Student: The target is the SKP1 component POZ domain-containing protein from Marchantia polymorpha: MDTEYTLKSGDGKMFEVGMEVVSHCQLLQFVIEDTCSSLIPTPMVNGETLRDFIKLAKAMDSHPEICKEYLLNVDLPILVQLIAAADYLICTKFLELAVKVANDRVSEESCLDMLNKHLSPSRSGHYANILVEMRSMKV

The starting antibody Fv, numbered sequentially along each chain, is: VH: QVQLQQSGPELVRPGASVKMSCKASGYNLTSLDMHWVKQRPGQALEWIGMIDPYNGKATLNQKFRGKATLNVDKSSNTAYMQLSSLTSEDSAVYYCARDLLELDYWGQGTTLTVSS VL: DIQMTQSPASLSASVGETVTITCRASENVDSYLTWYQQKQGKSPQLLVYNAKRLAEGVPSRFSGSGSGTQFSLKINSLQPEDFGGYFCQHDYYKHYTFGGGTKLEVK

Co-folded model of the target and the binder:
């Protein structure tokens, strides 16, 4: 049950992770099921971003408020890279938190511009709709 | 308010073992790595290793393999480090520190004295 | 293994002076370099993270700079409370190394 997997970043860095990270990422789960491999390439994510993502994903379930506080204070380019990584890895819980933080840090218009710039049109439209829904739920 | 409270000073004989504790308050030991750091008087900080409380897996500095053993007891919210086969070189202050992306909270330190 | 070479090992300065401490990594660590302050008899405290970001409550007379392999901590207009130890550290995926430290003493 403590099976470990190795993630390989786009720049060739290697990271050992377990289910505490893999369980957040549908892409990783899908690759594991399809290939039965313990080595999982993640070519769209560089090592710097993958390191930060792994550490935050480990804490996401038990310490979401600590993760939110970090994302609120981190440099905006780093937040954007984490959003892109969560999108690529299909980590819905992480992505929703990071997008909500981006929306809180910048205007809704700037957040949508950021999403359009860094996500595909279909994915940015998807997350724009999610932001509208989240705003409605606050009410 | 996050605090890491470490066990009190230890005076031990060479060849013995010691187990020191680091009790977390203000958050639960569930997934944030806990680090252990050695500092001899007037010397630099030296990384001993870390433990992932999610799965209990430790990563140790090669220098401390066979010397240090790291554990977490989630029920008491406490991390432990055991040092074995003590020598005078092990006399130091030992810190625990919490890691999210950097070591943001440190314990007050446990002084270990190994005297002949 | 990434080695952190910190210099100088000790430094004497007067209140009001400006000092610079350097830290060199043996390999590229991007911006993941942290500075800690350790006053005599106390545990380390976070000072600067991500090479350049001041931790909460740290005075603006502190500044960090650098990326890749060369990093500096600058302290403008030293205050009496600034004397003590300073350490750099890198954190790049299960590799954690402290620099040798700098002892900042009153002249």
């Amino acid at each position: 049950m403590d099976t470990e997997y190795t993630l390989k970043s786009g720049d060739g860095k290697m990271f050992e992770v377990g289910m505490e990270v893999v369980s957040h990422c549908q892409l990783l789960q899908f690759v594991i099921e399809d290939t039965c491999s313990s080595l999982i390439p993640t070519p769209m994510v560089n090592g710097e971003t993958l390191r930060d993502f792994i550490k935050l994903a480990k804490a996401m379930d038990s310490h979401p408020e600590i993760c939110k506080e970090y994302l609120l204070n981190v440099d905006l380019p780093i937040l954007v890279q984490l959003i892109a990584a969560a999108d690529y890895l299909i980590c819905t819980k992480f992505l929703e938190l990071a997008v909500k933080v981006a929306n809180d840090r910048v205007s809704e218009e700037s957040c949508l511009d950021m999403l359009n710039k860094h996500l595909s049109p279909s994915r940015s439209g998807h997350y724009a709709n999610i932001l509208v829904e989240m705003r409605s739920m606050k009410v | 308010q996050v605090q890491l409270q470490q066990s009190g000073p230890e005076l031990v004989r060479p060849g013995a073992s010691v187990k020191m504790s680091c009790k977390a308050s203000g958050y639960n030991l569930t997934s944030l790595d806990m680090h252990w750091v050695k500092q001899r008087p007037g010397q630099a900080l030296e990384w001993i290793g870390m433990i992932d409380p999610y799965n209990g897996k430790a990563t140790l500095n090669q220098k401390f393999r066979g010397k240090a053993t790291l554990n977490v007891d989630k029920s008491s919210n406490t991390a432990y480090m055991q040092l074995s086969s003590l020598t005078s070189e092990d006399s130091a202050v030992y810190y625990c520190a919490r890691d999210l992306l950097e070591l943001d909270y440190w314990g007050q330190g446990t002084t270990l004295t190994v005297s002949s | 293994d990434i080695q952190m070479t910190q210099s100088p090992a000790s430094l004497s300065a007067s209140v009001g002076e400006t000092v610079t401490i350097t830290c060199r990594a043996s390999e590229n660590v991007d911006s993941y370099l942290t500075w800690y302050q350790q006053k005599q008899g106390k545990s380390p405290q976070l000072l600067v993270y991500n090479a350049k970001r001041l931790a909460e409550g740290v005075p603006s007379r502190f500044s960090g700079s650098g990326s890749g392999t060369q990093f500096s901590l600058k302290i403008n207009s030293l205050q009496p409370e600034d004397f003590g130890g300073y350490f750099c550290q890198h954190d790049y995926y299960k590799h954690y190394t402290f620099g040798g430290g700098t002892k900042l003493e009153v002249k």

All structures and binding changes here are computational predictions, not measurements.

The first candidate has lysine in place of heavy-chain Leu32, valine in place of heavy-chain Asp99 and tryptophan in place of light-chain Tyr96. Is it an improvement or a regression?

Tutor: A large predicted regression, so the start remains our reference. There, Leu32 rests against target Ala59 and His63, while Asp99 and Tyr96 hold target Lys55 by a salt bridge and a hydrogen bond. Valine cannot pair with that charge, but the candidate has no reliable placement to reveal the cause.

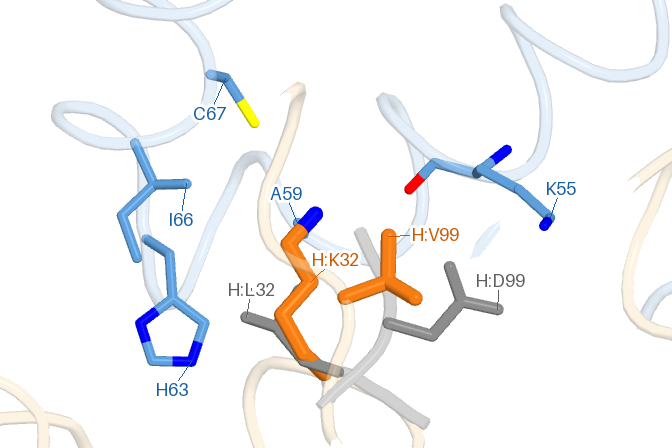
Heavy-chain Lys32 and Val99 overlaid on the earlier pose near target Lys55, Ala59 and His63, with old side chains gray, new ones orange and target residues blue. The close-ups each come from a single predicted structure, whose polar contacts are dashed; only those that persist from model to model count as bonds in the text.

Student: How does glutamate in place of heavy-chain Asp99 affect the bound state?

Tutor: It is predicted to be stabilised, and this becomes the reference. Both acids form a salt bridge with target Lys55; glutamate's extra methylene may let it reach more comfortably.

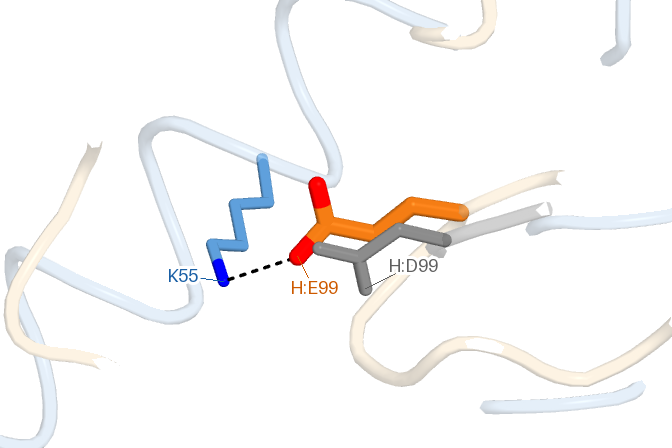
Glutamate in place of heavy-chain Asp99, beside target Lys55.

Student: Do asparagines in place of heavy-chain Ser31 and Tyr54, with phenylalanine in place of light-chain Tyr92, push affinity up or down?

Tutor: Down, in the prediction. Position 31 trades a hydrogen bond to target Lys58's backbone for one to Ser62, and position 54 loses its packing against target Glu20. Phe92 still touches target Lys13 and Phe15 but drops the bond to Met14's backbone. Any of these could contribute.

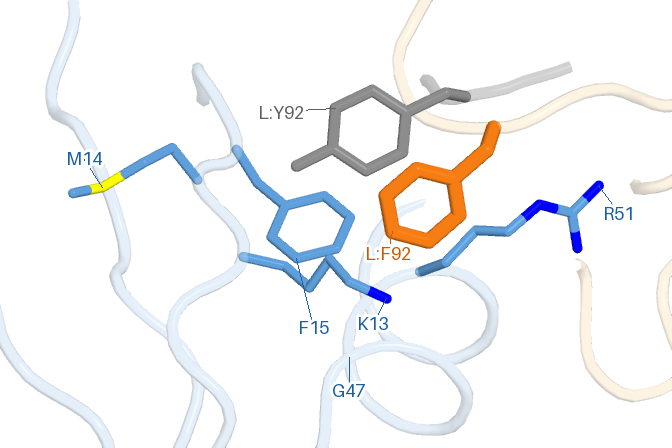
Phenylalanine in place of light-chain Tyr92, near target Lys13, Met14 and Phe15.

Student: Is phenylalanine in place of heavy-chain Leu100, with serine and leucine in place of light-chain Asp91 and Lys94, an improvement or a regression?

Tutor: A large computed regression. Phe100 covers more of the target, but Ser91 offers only hydrogen bonds to target Arg51, where aspartate bridges both Arg51 and Lys55. Leu94 gives up a salt bridge to target Glu4. The lost charge pairs may outweigh the added packing.

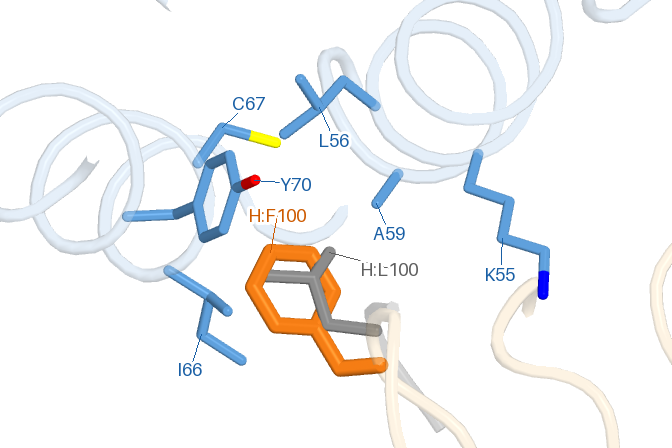
Phenylalanine in place of heavy-chain Leu100, among target Leu56, Ile66 and Tyr70.

Student: What happens to the bound state with serine and phenylalanine in place of heavy-chain Asn55 and Leu100, and arginine in place of light-chain Ser31?

Tutor: It is stabilised in the model, and all three changes carry forward. In CDR-H3, Phe100 keeps leucine's contacts with target Leu56, Ile66 and Tyr70 and adds Ala59 and Cys67, a hydrophobic patch plausibly suited to a ring. Arg31 replaces hydrogen bonds to target Glu48 with salt bridges to Glu48 and Asp52. Position 55 makes little contact either way, though no change is isolated.

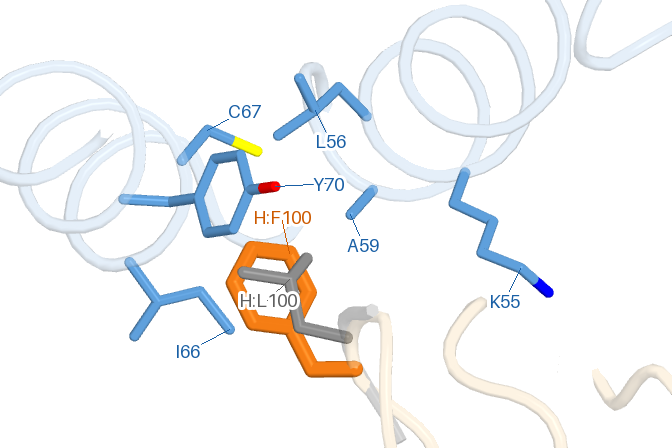
Phenylalanine in place of heavy-chain Leu100, near target Ala59, Cys67 and Tyr70.

Student: Does affinity rise or fall with histidine and tyrosine in place of heavy-chain Asp52 and Leu101, and glutamate in place of light-chain Asp91?

Tutor: Predicted affinity falls sharply. His52 loses the salt bridge to target Lys58. Leu101 nestles among target Asp52, Lys55, Leu56 and Tyr70, whereas tyrosine retains only Tyr70, perhaps being too bulky. Glu91 still pairs with target Arg51 but loses a backbone hydrogen bond.

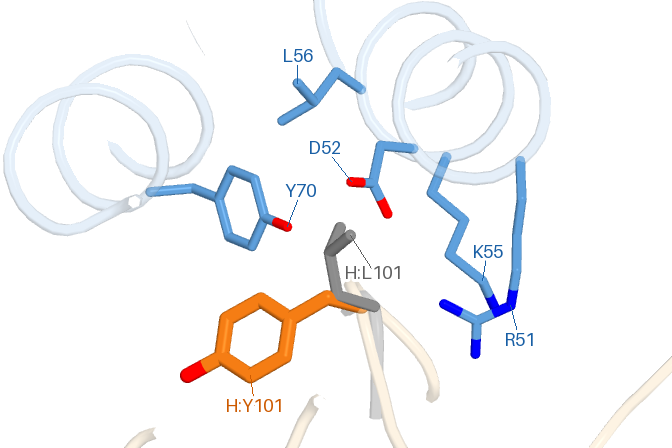
Tyrosine in place of heavy-chain Leu101, near target Lys55, Leu56 and Tyr70.

Student: Are aspartate and threonine in place of heavy-chain Tyr27 and Asp33, plus lysine in place of light-chain Tyr93, an improvement or a regression?

Tutor: A large modelled regression, with no trustworthy structure to inspect. The changes remove rings lying against target His63 and Phe15 and an acid paired with target Lys58. Their effects cannot be separated.

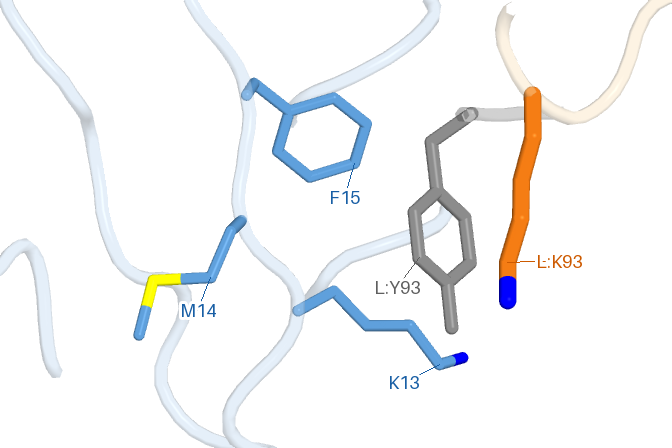
Lysine in place of light-chain Tyr93, with target Lys13, Met14 and Phe15.

Student: How does the bound state respond to histidine, lysine and histidine in place of light-chain Asp30, Tyr32 and Lys52?

Tutor: It is predicted to be stabilised, giving a new reference. His30 sacrifices a salt bridge to target Lys13 but removes a negative charge beside target Asp11 and Glu48. Lys32 turns a hydrogen bond with target Asp52 into a salt bridge, despite nearby Arg51. His52 hydrogen-bonds to target Asp75, whereas the old lysine has no stable partner. Together they seem to suit this acidic surface better.

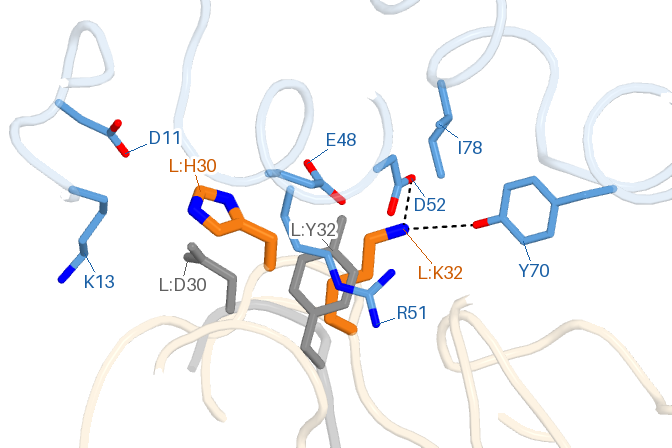
Light-chain Lys32 and His30 replacing tyrosine and aspartate, near target Asp11, Glu48 and Asp52.

Student: Which way does affinity move with phenylalanine and isoleucine in place of heavy-chain Leu32 and Leu101, and serine in place of light-chain Asp91?

Tutor: Neither way, the prediction suggests, so the reference stays. Phe32 gains target Ala59, Ile101 loses target Leu56, and Ser91 holds target Arg51 by hydrogen bonds without the charge pair. Gains and losses may cancel.

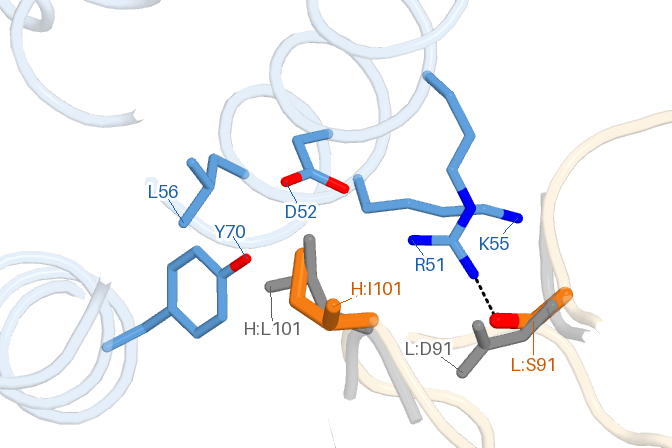
Heavy-chain Ile101 and light-chain Ser91 replacing leucine and aspartate, near target Arg51 and Leu56.

Student: Is isoleucine in place of heavy-chain Asp33 an improvement or a regression?

Tutor: A predicted regression. This CDR-H1 aspartate bridges target Lys55 and Lys58, about one helical turn apart, while isoleucine merely grazes Lys58. As the only change, it suggests that negative charge matters here.

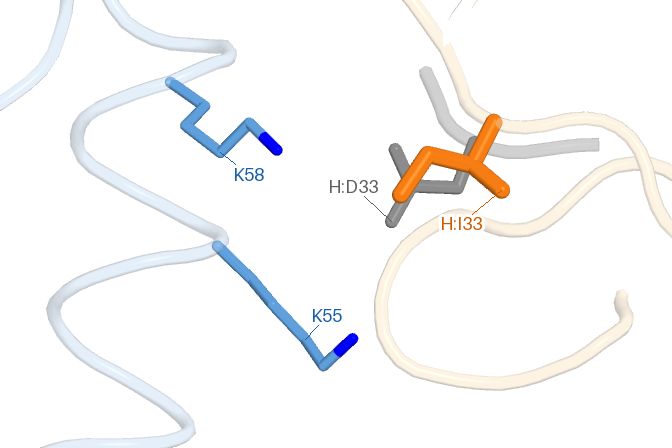
Isoleucine in place of heavy-chain Asp33, beside target Lys55 and Lys58.

Student: What do glycine and histidine in place of heavy-chain Asn28 and Phe100, with proline in place of light-chain Asp91, do to the bound state?

Tutor: It is strongly destabilised in the model, and its geometry is uncertain. Histidine is more polar than the phenylalanine on the hydrophobic patch, and proline removes the acid facing target Arg51 while constraining the backbone. Either might hurt, as might glycine's flexibility.

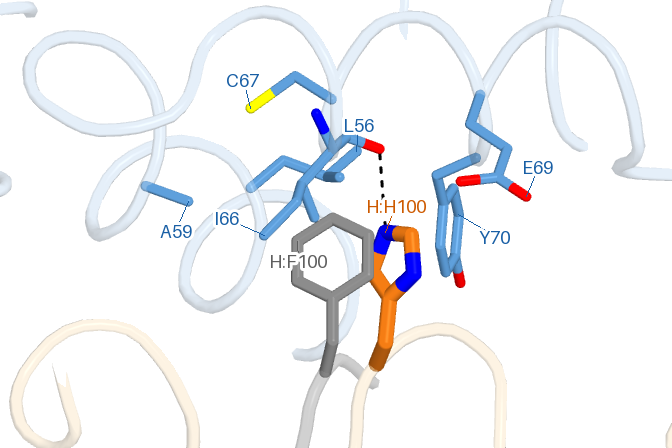
Histidine in place of heavy-chain Phe100, with target Ala59, Ile66 and Tyr70.

Student: Does arginine in place of light-chain Tyr92 push affinity up or down?

Tutor: Far down, by prediction. This CDR-L3 tyrosine lies against target Lys13, Gly47 and Glu48. Losing the ring or bringing positive charge near Lys13 could be responsible, but no dependable structure settles it.

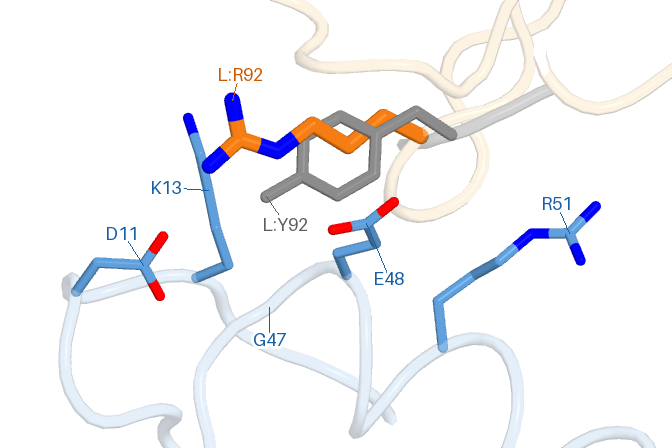
Arginine in place of light-chain Tyr92, overlaid on the earlier pose near target Lys13, Gly47 and Glu48.

Student: Are alanine and isoleucine in place of heavy-chain Ser31 and Leu101, with serine in place of light-chain His30, an improvement or a regression?

Tutor: A computed regression. Ala31 lacks the hydroxyl for bonding to target Ser62 and His63, and Ile101 again misses target Leu56. Ser30 swaps packing on target Glu48 for a hydrogen bond, apparently without compensating.

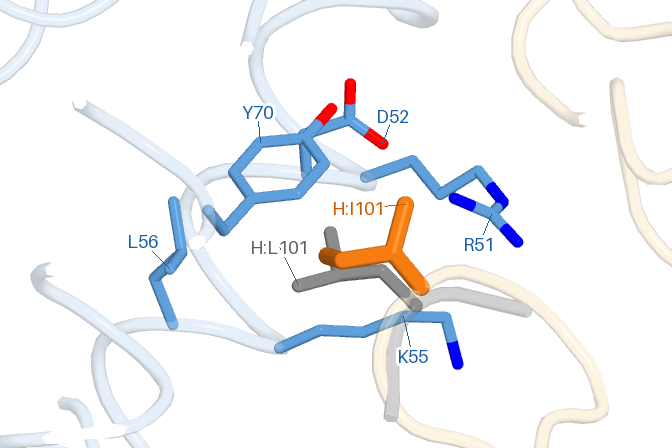
Isoleucine in place of heavy-chain Leu101, near target Lys55, Leu56 and Tyr70.

Student: How does the bound state fare with histidines in place of heavy-chain Leu32 and Lys57, and methionine in place of light-chain Arg31?

Tutor: It is expected to be destabilised. His32 still touches target His63, and Met31 keeps the backbone bond to target Glu48, arginine's only steady contact in this reference. His57 gains a hydrogen bond to target Glu16 but loses the salt bridge to Glu4, one possible cause.

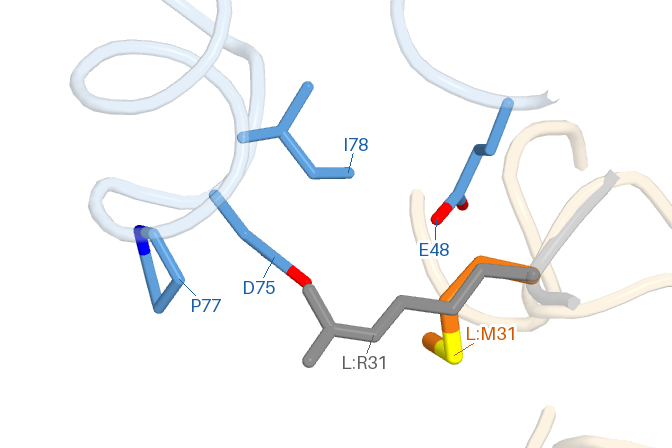
Methionine in place of light-chain Arg31, near target Glu48 and Ile78.

Student: Does tryptophan in place of light-chain Tyr92 raise or lower affinity?

Tutor: Neither, it seems from the prediction, so tyrosine stays. Tryptophan covers the same target residues, Lys13, Gly47 and Glu48. Set beside arginine's result, that suggests a preference for an aromatic ring.

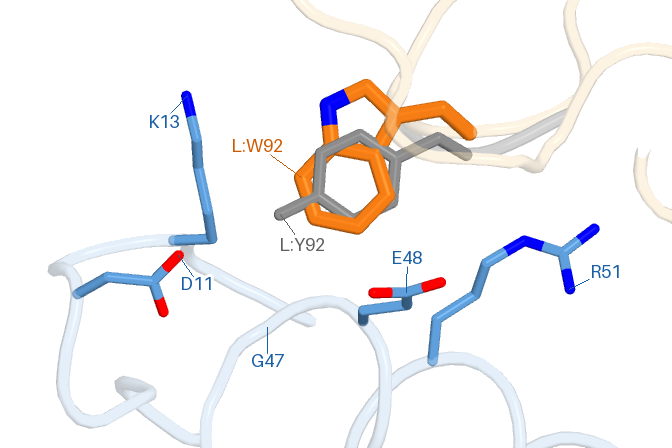
Tryptophan in place of light-chain Tyr92, near target Lys13, Gly47 and Glu48.

Student: Is tryptophan in place of light-chain Tyr49 an improvement or a regression?

Tutor: Neither; it is predicted to perform on par and is not kept. This framework position goes from brushing target Tyr70 and Asn73 to resting against them, but losses elsewhere, including light-chain Asn50's hydrogen bond to target Tyr70, may offset that.

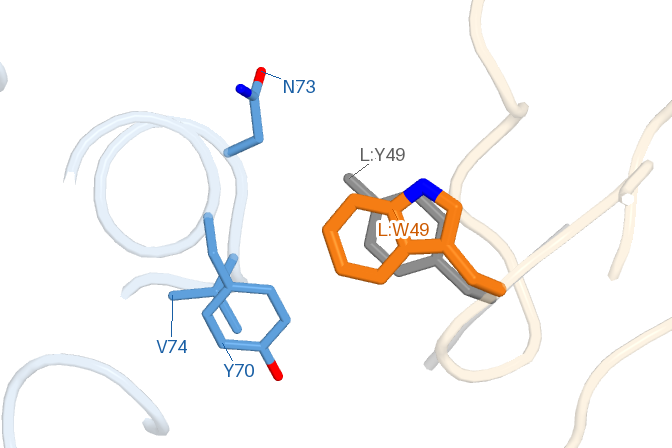
Tryptophan in place of light-chain Tyr49, beside target Tyr70 and Asn73.

Student: How does phenylalanine in place of heavy-chain Ser31 affect the bound state?

Tutor: It is essentially unaltered in the model, so serine stays. Packing against target Ser62 and His63 replaces hydrogen bonds to them, apparently an even trade.

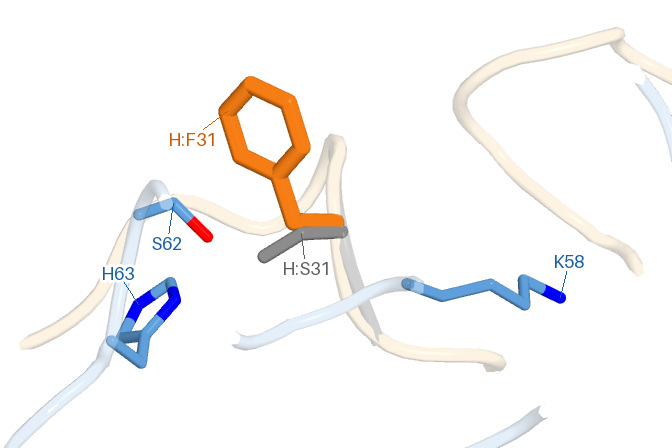
Phenylalanine in place of heavy-chain Ser31, beside target Ser62 and His63.

Student: Which design comes out best overall?

Tutor: The one with heavy-chain Ser55, Glu99 and Phe100 and light-chain His30, Arg31, Lys32 and His52, predicted to bind far better than the start: VH: QVQLQQSGPELVRPGASVKMSCKASGYNLTSLDMHWVKQRPGQALEWIGMIDPYSGKATLNQKFRGKATLNVDKSSNTAYMQLSSLTSEDSAVYYCAREFLELDYWGQGTTLTVSS VL: DIQMTQSPASLSASVGETVTITCRASENVHRKLTWYQQKQGKSPQLLVYNAHRLAEGVPSRFSGSGSGTQFSLKINSLQPEDFGGYFCQHDYYKHYTFGGGTKLEVK

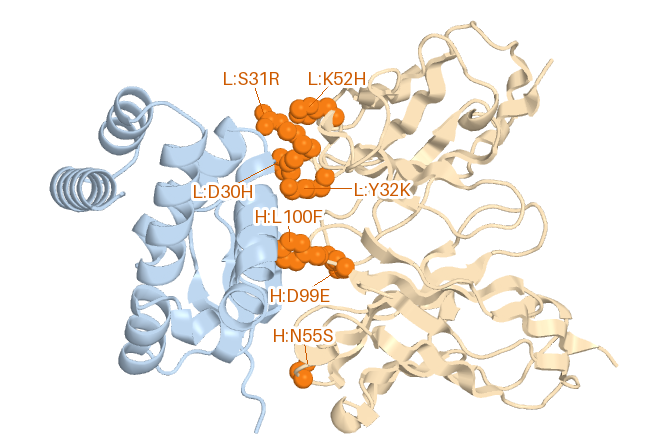
The final complex, target pale blue and binder pale orange, with side chains that differ from the start as orange spheres.

Student: What does this target want from a binder?

Tutor: The predictions favor acids facing target Arg51, Lys55 and Lys58. Single changes support heavy-chain Asp33 and Glu99; heavy-chain Asp52 and light-chain Asp91 join that network, though serine at the latter is tolerated in one combination. They also favor an aromatic ring at light-chain 92, while heavy-chain 31 accepts serine or phenylalanine.

Less certainly, since the evidence comes from grouped changes, they favor heavy-chain Phe100 and Leu101 on the hydrophobic patch around target Tyr70, heavy-chain Lys57 by target Glu4, and histidine or basic residues at light-chain 30, 31, 32 and 52, facing target Glu48, Asp52 and Asp75. They argue against arginine at light-chain 92, stripping away several salt bridges and, tentatively, polar rings at heavy-chain 100 or 101.